The target is a carboxymuconolactone decarboxylase-like domain-containing protein from Bacillota.

Target sequence: MVDNCFGDYYTRQGLNYQERELMTFCYLAAQGGVEPQLEGHAEANIQNGNDYLFLIKVISQNLPLIGYPRSLNALRCATEAKAKVEEQ

Starting nanobody, numbered sequentially along the chain: QVQLQESGGGLVQAGGSLRLSCAASGRTFNTLFNGWFRQAPGKEREFVAAIISDGGSTYDADSVKGRFAISRDNAKNTVYLQMNSLKPEDTAVYYCAALQLDEESGKYTLTQYWGQGTQVTVSS

This is the structural model for those sequences.
């Protein structure tokens, strides 16, 4: 989006809702052991513009930081969230 | 839909090296991660190292960091674990793993595949 055509308001804002939800999802994936919260935030991401395949890419790029077990857990939660969203 | 075959295990003296191989056959194009795990007698299987299939980036468990290196040869569909400075504590059955994402009609399935395992024994 064009940030400077609307003045400083848009260029000085922090993270928007989508970016904050993505950051929260990534934090929970790295923490581990919080599957209900992780699935819920995956669901929120999918419903708000960070679709399932994008989350898969994000989790995959996090592998070097969090390792295989936590990445697998996050992938499972995102996949369950995708199935839930498709039921609606 | 993918079969994994480990090789390269054996008996080695402490301080020595081994290279494990994991040959993948079947439908490998949808693999997200490859990894190595190990299981010592009486213990749970534990993560050792992983590699993402399309970026080549890796992650090593703290217990092996600096001593083990995972790599992949895409042309051969083979994943390697180079194990250096081996210790008796590294004695275990080593398993390779592949995590695959399958898609059919908009439905996604994650499946983790395992090899048979290869024994690594490190004597003092």
């Amino acid at each position: 989006m064009v940030d400077n055509c609307f003045g400083d308001y848009y260029t000085r804002q922090g993270l928007n809702y989508q970016e904050r939800e993505l950051m929260t999802f990534c934090y929970l994936a790295a923490q581990g052991g919080v599957e209900p919260q992780l699935e819920g935030h995956a669901e929120a991401n999918i419903q708000n513009g960070n679709d399932y395949l994008f989350l898969i890419k994000v989790i995959s790029q996090n592998l070097p930081l969090i390792g295989y077990p936590r990445s697998l857990n996050a992938l499972r939660c995102a996949t369950e969230a995708k199935a839930k969203v498709e039921e609606q | 839909q993918v079969q994994l075959q480990e090789s390269g295990g054996g008996l080695v003296q402490a301080g020595g090296s081994l290279r494990l191989s994991c040959a993948a056959s079947g439908r490998t194009f949808n693999t997200l991660f490859n990894g190595w795990f190990r299981q010592a007698p009486g213990k749970e299987r534990e993560f050792v190292a992983a590699i993402i299939s399309d970026g080549g980036s890796t992650y090593d468990a703290d217990s092996v960091k600096g001593r083990f290196a995972i790599s992949r040869d895409n042309a051969k569909n083979t994943v390697y674990l180079q194990m250096n400075s081996l210790k008796p504590e590294d004695t275990a059955v080593y398993y390779c793993a592949a995590l695959q994402l399958d898609e059919e009609s908009g439905k996604y399935t994650l499946t983790q595949y395992w090899g048979q395992g290869t024994q690594v024994t490190v004597s003092s």

All structures and binding effects here are computational predictions, with no experimental measurement behind them.

## Trial 1: L110I/Q112E

Does the L110I/Q112E variant bind less well than the starting design, our first reference? No, it is predicted to bind better, and it becomes the reference.

Both swaps are in CDR3. I110 rests against the target's L75 and R76, as leucine did. E112 keeps glutamine's hydrogen bond to target Y68, and its negative charge adds a salt bridge with R76. That pairing may explain the gain, though neither swap is tested alone.

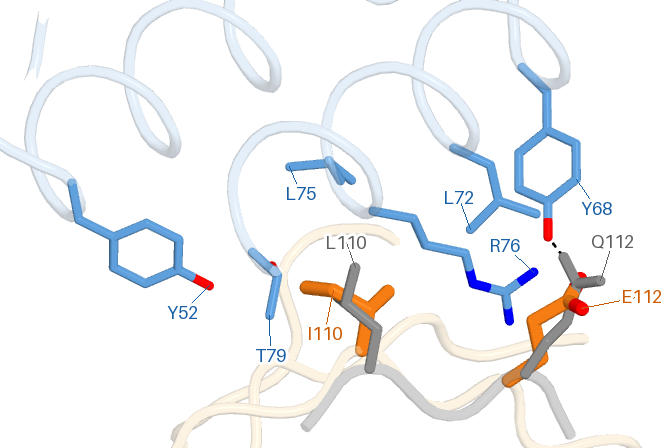
L110I/Q112E near target Y68, L75 and R76, with old side chains gray, new ones orange and target residues blue. In every panel, a dashed line is a polar contact in that particular model; a bond that most other predictions lack is treated as absent in the text.

## Trial 2: L101I/Y108V

What would you expect L101I/Y108V to do to binding? It probably weakens it greatly, so the reference stays.

In the reference's CDR3, L101 touches target Y52, while Y108 lies across target Y52, L53 and K82. Valine has much less reach than tyrosine, which could leave that helical patch uncovered. The variant cannot be placed reliably, however, so its contacts are unknown.

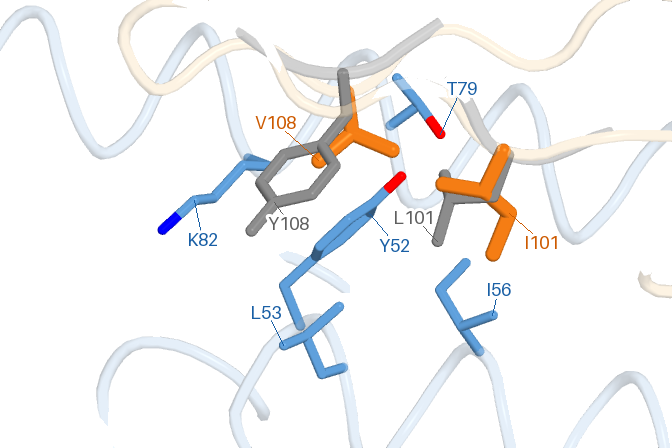
L101I/Y108V laid onto the earlier design's pose, near target Y52, L53 and K82.

## Trial 3: L32K/L99I

Does L32K/L99I give better affinity than the reference has? No, predicted affinity is far poorer, and both swaps are dropped.

L32 in CDR1 sits against the target's I56 and L75, and L99 in CDR3 against its L72. No dependable binding arrangement emerges for the variant. A charged lysine seems ill suited to those hydrophobic neighbours, but isoleucine's different branching could also matter.

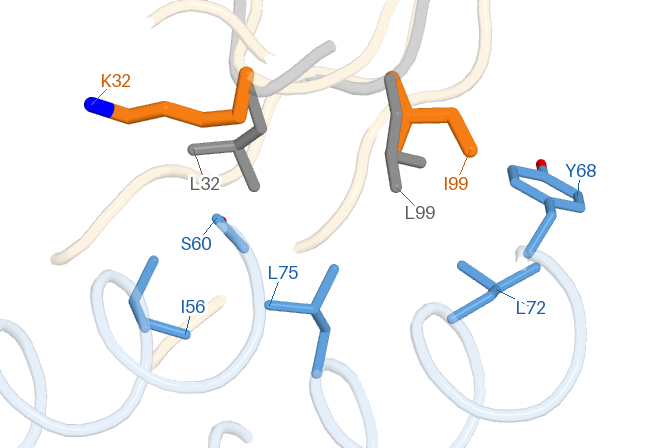
L32K/L99I laid onto the earlier design's pose, near target I56, L72 and L75.

## Trial 4: Y59N

Does Y59N reduce affinity for the target? No, predicted affinity seems steady, and the reference is unchanged.

Y59 in CDR2 touches target P64 and the loop residue G67. The smaller asparagine meets L63 and G67, while the binder's A50 and S57 pick up target L63 and P64, respectively. These contacts may compensate, and the aromatic ring appears dispensable.

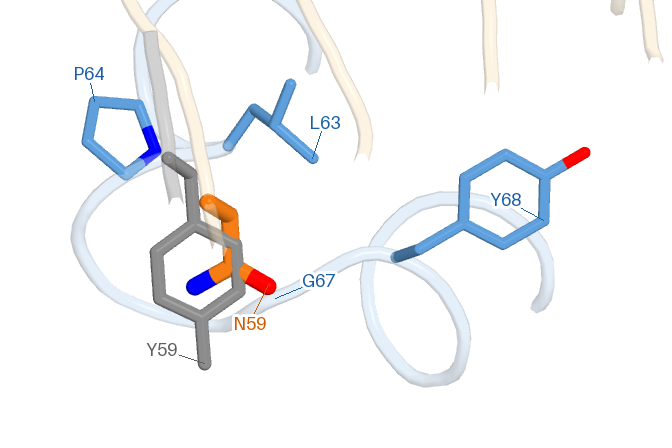
Y59N beside target L63, P64 and G67.

## Trial 5: L32R/Y108R

Would ordering L32R/Y108R give you a better binder? No, the prediction is a far worse one, so we keep the reference.

The nanobody adopts a different pose. R32 leaves the target's I56 and L75 for T79 and a salt bridge with E86. R108 abandons target Y52, L53 and K82 to pair with E87. The new charge pairs apparently cannot replace the original hydrophobic fit.

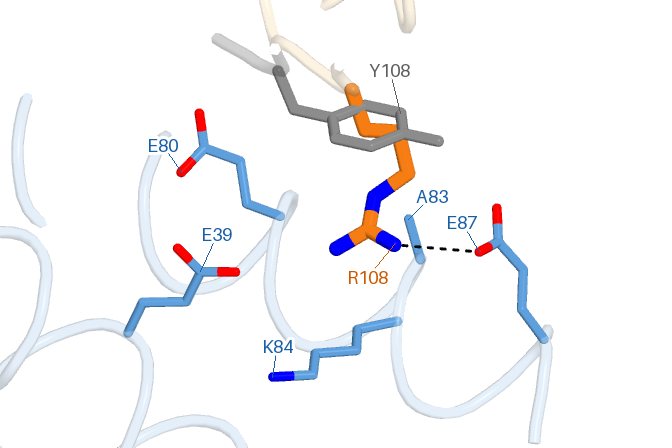
Y108R with the old binder laid onto the new pose, near target A83, K84 and E87.

## Trial 6: D54E/L99V

Does the D54E/L99V variant bind less well than the reference? No, it binds better in the model and takes over as the reference.

In CDR2, D54 only grazes target Q61. The longer glutamate reaches target K57 for a salt bridge and makes a backbone hydrogen bond with Q61. In CDR3, V99 keeps leucine's contact with target L72 and adds Y68. Either swap could drive the gain, which comes despite binder E112 losing its hydrogen bond to Y68.

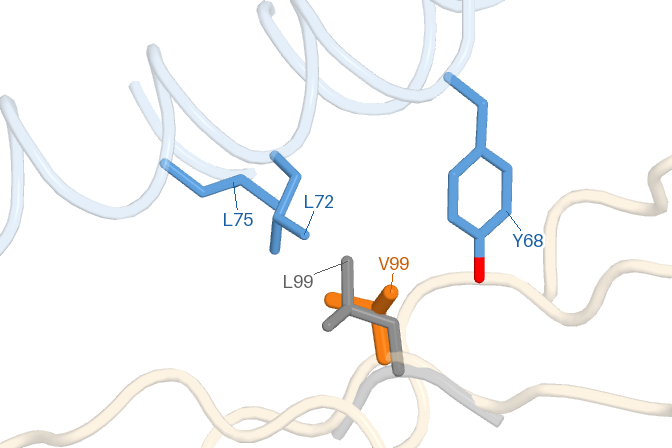
L99V among target Y68, L72 and L75.

## Trial 7: F33R

What, if anything, should F33R do to binding strength? Probably next to nothing, and phenylalanine stays.

F33 in CDR1 nestles among target S60, L63, Y68, S71 and L75. Arginine gives up S60 and L75 but holds the others, hydrogen bonding to S71 and the Y68 backbone. Its long stem and polar tip plausibly make up for the ring, since this site offers both hydrophobic surface and polar partners.

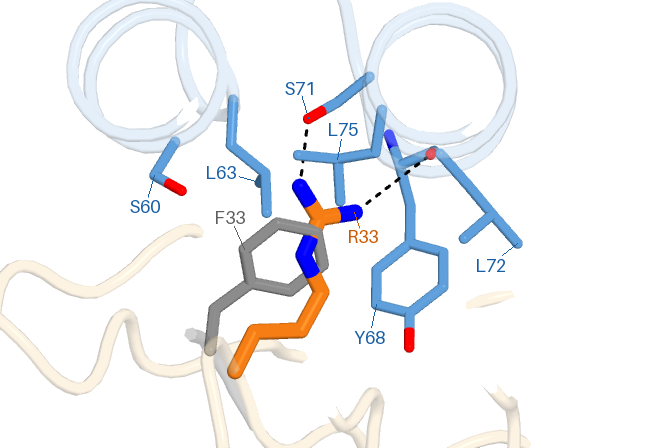
F33R amid target S60, L63, Y68, S71 and L75.

## Trial 8: T109N

Does T109N improve on the reference's affinity? No, computed affinity is about equal, and the swap is not kept.

Threonine and asparagine at this CDR3 position both merely brush target T79, so little is at stake. Binder E54 loses its salt bridge with target K57 at no evident cost, hinting that this bridge is not essential.

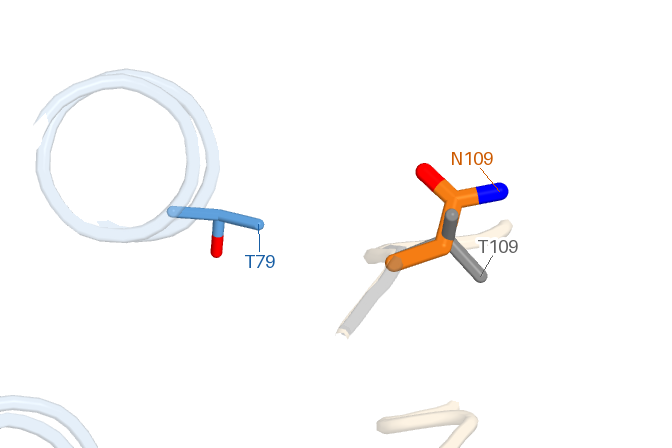
T109N next to target T79.

## Trial 9: F33V/Y108P

Does F33V/Y108P reduce affinity? Yes, modelled affinity falls sharply, and the reference stands.

Of the target residues around F33, valine reaches only L63. P108 touches target T79 in place of Y52, L53 and K82. Shrinking both aromatic residues probably strips away too much packing, even with a new salt bridge between binder K107 and target E87.

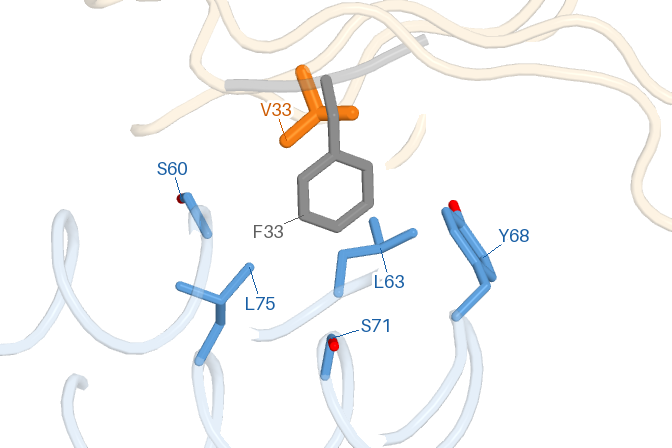
F33V with target L63, Y68, S71 and L75.

## Trial 10: L32Y/I110A

Would L32Y/I110A be a better binder to order? No, it is expected to be much worse and is set aside.

Binder L32 and I110 both lean on target L75, with L32 also meeting I56 and I110 meeting R76. Tyrosine may crowd one side of L75 while alanine uncovers the other. This remains conjecture, because the variant's position on the target is uncertain.

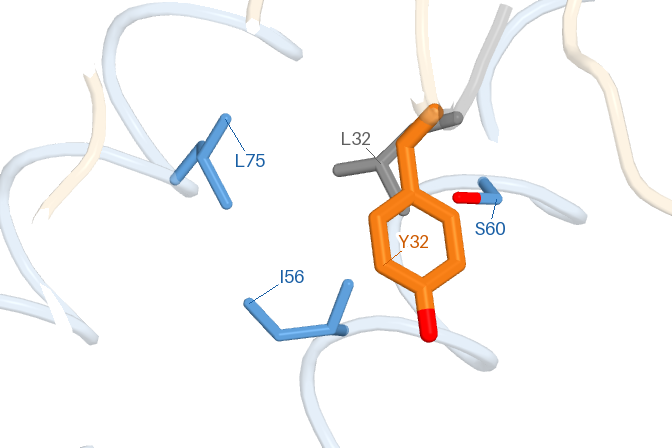
L32Y near target I56, S60 and L75.

## Trial 11: G35E/Y108T

Does the G35E/Y108T variant bind less well than the reference? Yes, far less well by prediction, so neither swap is retained.

G35 in CDR1 scarcely meets target Y68, whereas glutamate presses a charged side chain against it. T108 keeps target Y52, adds T79 and hydrogen bonds to K82, but loses L53. Binder V99 also leaves target L72. Crowding at 35 and reduced coverage at 108 are both plausible causes.

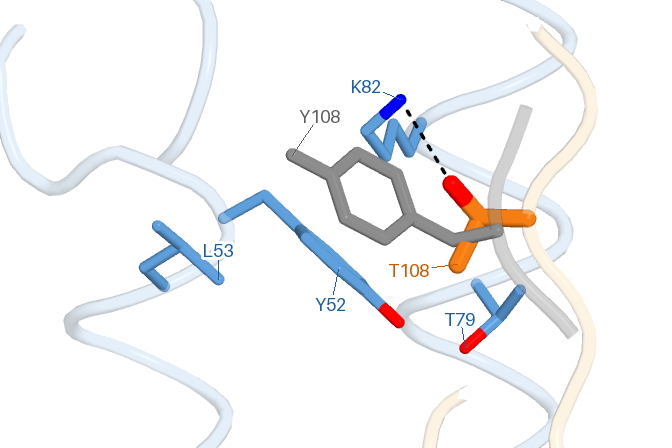
Y108T beside target Y52, L53, T79 and K82.

## Trial 12: G35R/Y59W

How would you expect G35R/Y59W to affect binding? It probably weakens it severely, and the reference holds.

W59 touches target P64 just as tyrosine did. R35 now lies against target Y68, while the binder's framework residue F47 loses Y68 and its V99 loses L72. This suggests that arginine displaces existing packing, although tryptophan cannot be cleared.

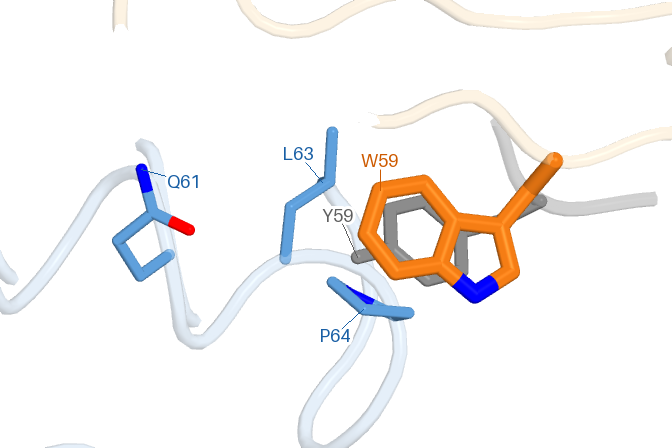
Y59W near target Q61, L63 and P64.

## Trial 13: L101E/E112P

Does L101E/E112P give better affinity? No, predicted affinity is much poorer, and the pair is discarded.

In the reference, these CDR3 residues touch target Y52 and L72, respectively. Glutamate puts a charge where leucine met an aromatic ring, and proline restricts the backbone at the loop's base. Either might disrupt binding, but the model finds no trustworthy placement to examine.

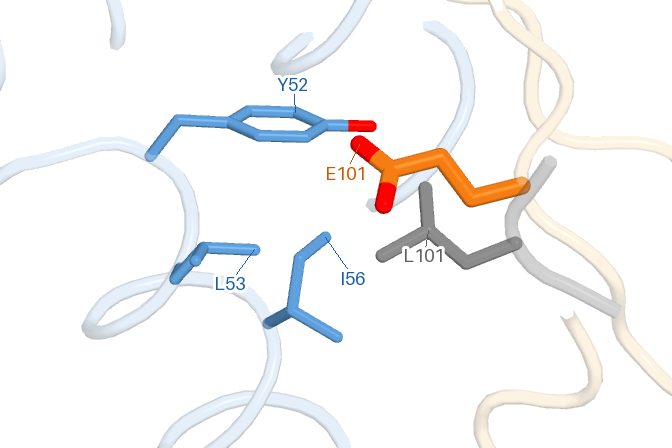
L101E near target Y52, L53 and I56.

## Trial 14: Y59R

Does Y59R reduce affinity? No, predicted affinity increases, making this the new reference.

Tyrosine here touches only target P64. Arginine keeps that contact, adds G67 and hydrogen bonds to the backbone of P64 and L65. Carbonyl oxygens near a helix end are good partners for its positive tip, which may explain why it helps where the shorter asparagine did not. Binder E112 also regains its hydrogen bond to target Y68, while E54 loses its bridge to K57.

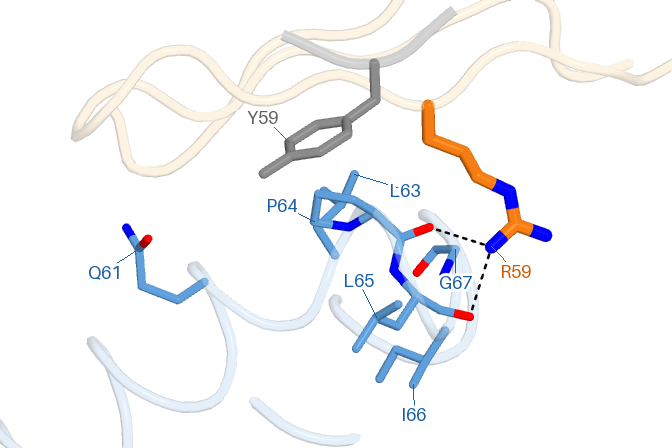
Y59R alongside target P64, L65 and G67.

## Trial 15: G35A/A97F

Would ordering G35A/A97F get you a better binder? No, a far worse one is predicted, so the reference remains.

G35 and the CDR3 residue A97 both skim target Y68, yet neither larger replacement makes a lasting target contact. Instead, binder F33 loses target S71 and L75, and A50 loses L63. The added bulk may distort the binder's own surface.

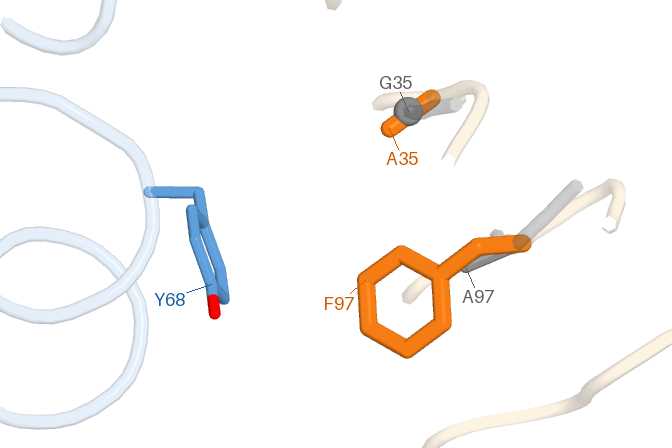
G35A/A97F around target Y68.

## Trial 16: I52M/G106S

Does the I52M/G106S variant bind less well than the reference? Yes, it is computed to bind less well and is not carried forward.

In CDR2, methionine extends isoleucine's contacts with target Q61 and L63 to S60 and P64. In CDR3, serine loses glycine's faint touch on target E86. Binder E54 also loses its backbone hydrogen bond with Q61. The contacts offer no clear explanation, and wider contact evidently guarantees nothing.

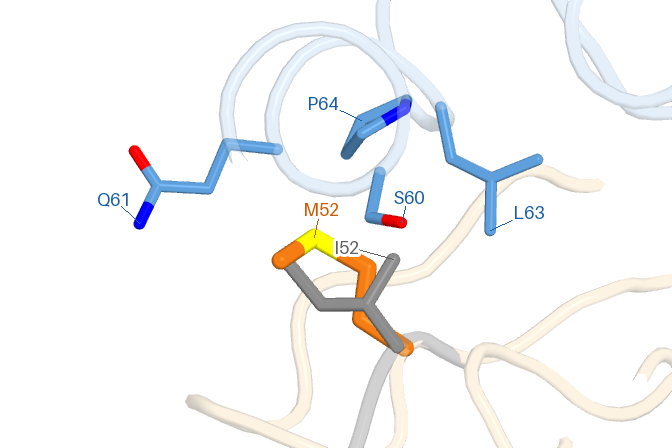
I52M beside target S60, Q61, L63 and P64.

## Trial 17: L32V/I110T

What do you expect L32V/I110T to do to binding strength? It probably weakens it, leaving the reference in place.

V32 still meets target I56 and L75. T110 still meets target L75 and R76, and adds a hydrogen bond to T79. The partners persist, but smaller side chains, one now polar, probably bury L75 less effectively.

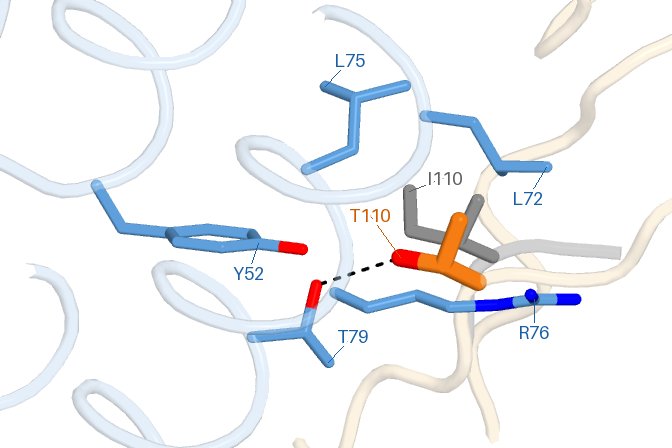
I110T near target L75, R76 and T79.

## Trial 18: G35F

Does G35F give better affinity than the reference has? No, modelled affinity is far poorer, and glycine stays.

Phenylalanine contacts target Y68, but binder F47 loses that same residue, and R59 loses its hydrogen bond to the target's L65 backbone. This lone swap shows that bulk at 35 can be costly by itself. Glycine probably leaves room for Y68 to settle against the framework.

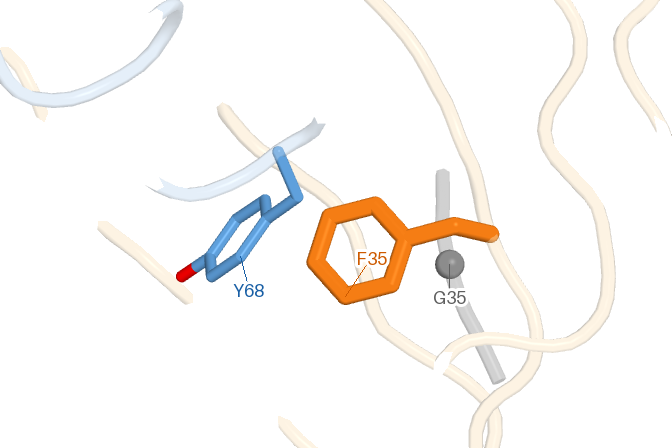
G35F against target Y68.

## Trial 19: G35F/Y108S

Does G35F/Y108S reduce affinity? Yes, predicted affinity drops steeply, and the variant is rejected.

F35 meets target L63 and Y68, while the binder's F33 and V99 lose Y68. S108 keeps target Y52 and K82 but misses L53. Since G35F alone is already very damaging, serine's share cannot be judged.

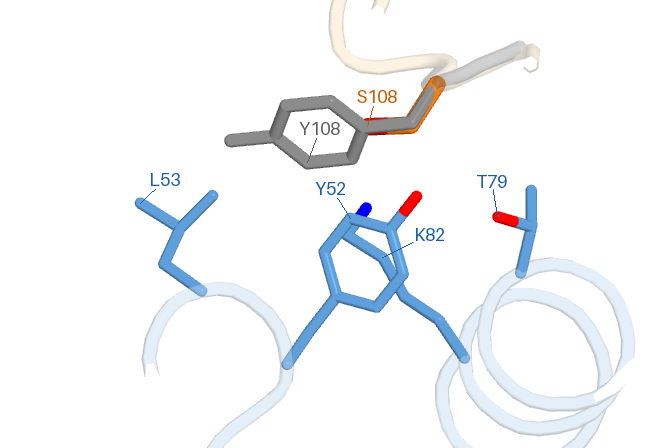
Y108S with target Y52, L53 and K82.

## What the target wants

The best design comes from trial 14. It carries D54E/Y59R/L99V/L110I/Q112E and is predicted to bind far better than the start, with a confidently modelled interface.

Final sequence: QVQLQESGGGLVQAGGSLRLSCAASGRTFNTLFNGWFRQAPGKEREFVAAIISEGGSTRDADSVKGRFAISRDNAKNTVYLQMNSLKPEDTAVYYCAAVQLDEESGKYTITEYWGQGTQVTVSS

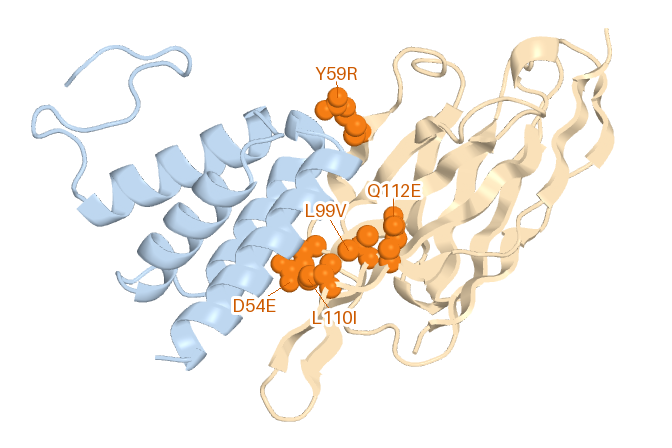
The final complex, with the target pale blue, the binder pale orange and side chains that differ from the start as orange spheres.

The predictions favor a largely hydrophobic fit against the target's helices. Target Y68 is central, surrounded by binder F33, F37, F47 and V99, with a hydrogen bond from E112. Position 33 appears to need a large side chain, with arginine matching phenylalanine. Binder L32 and I110 cover target L75, A50 and I52 cover L63, and L101 and Y108 cover Y52. Keeping these is favored, although swaps at 32, 52, 101, 108 and 110 are tested only in pairs.

Polar groups are favored where they reach a partner. The clearest case is R59, bonding to the target backbone at P64 and L65. Glutamates at 54 and 112 arrive in improving pairs, but their salt bridges are absent from the final model, which retains hydrogen bonds to target Q61 and Y68. Position 109 appears tolerant.

The predictions argue against any side chain at 35, where every variant tried fares far worse. They also disfavor replacing Y108, shrinking the residues around target L75, and trading hydrophobic contact at 32 or 101 for charge.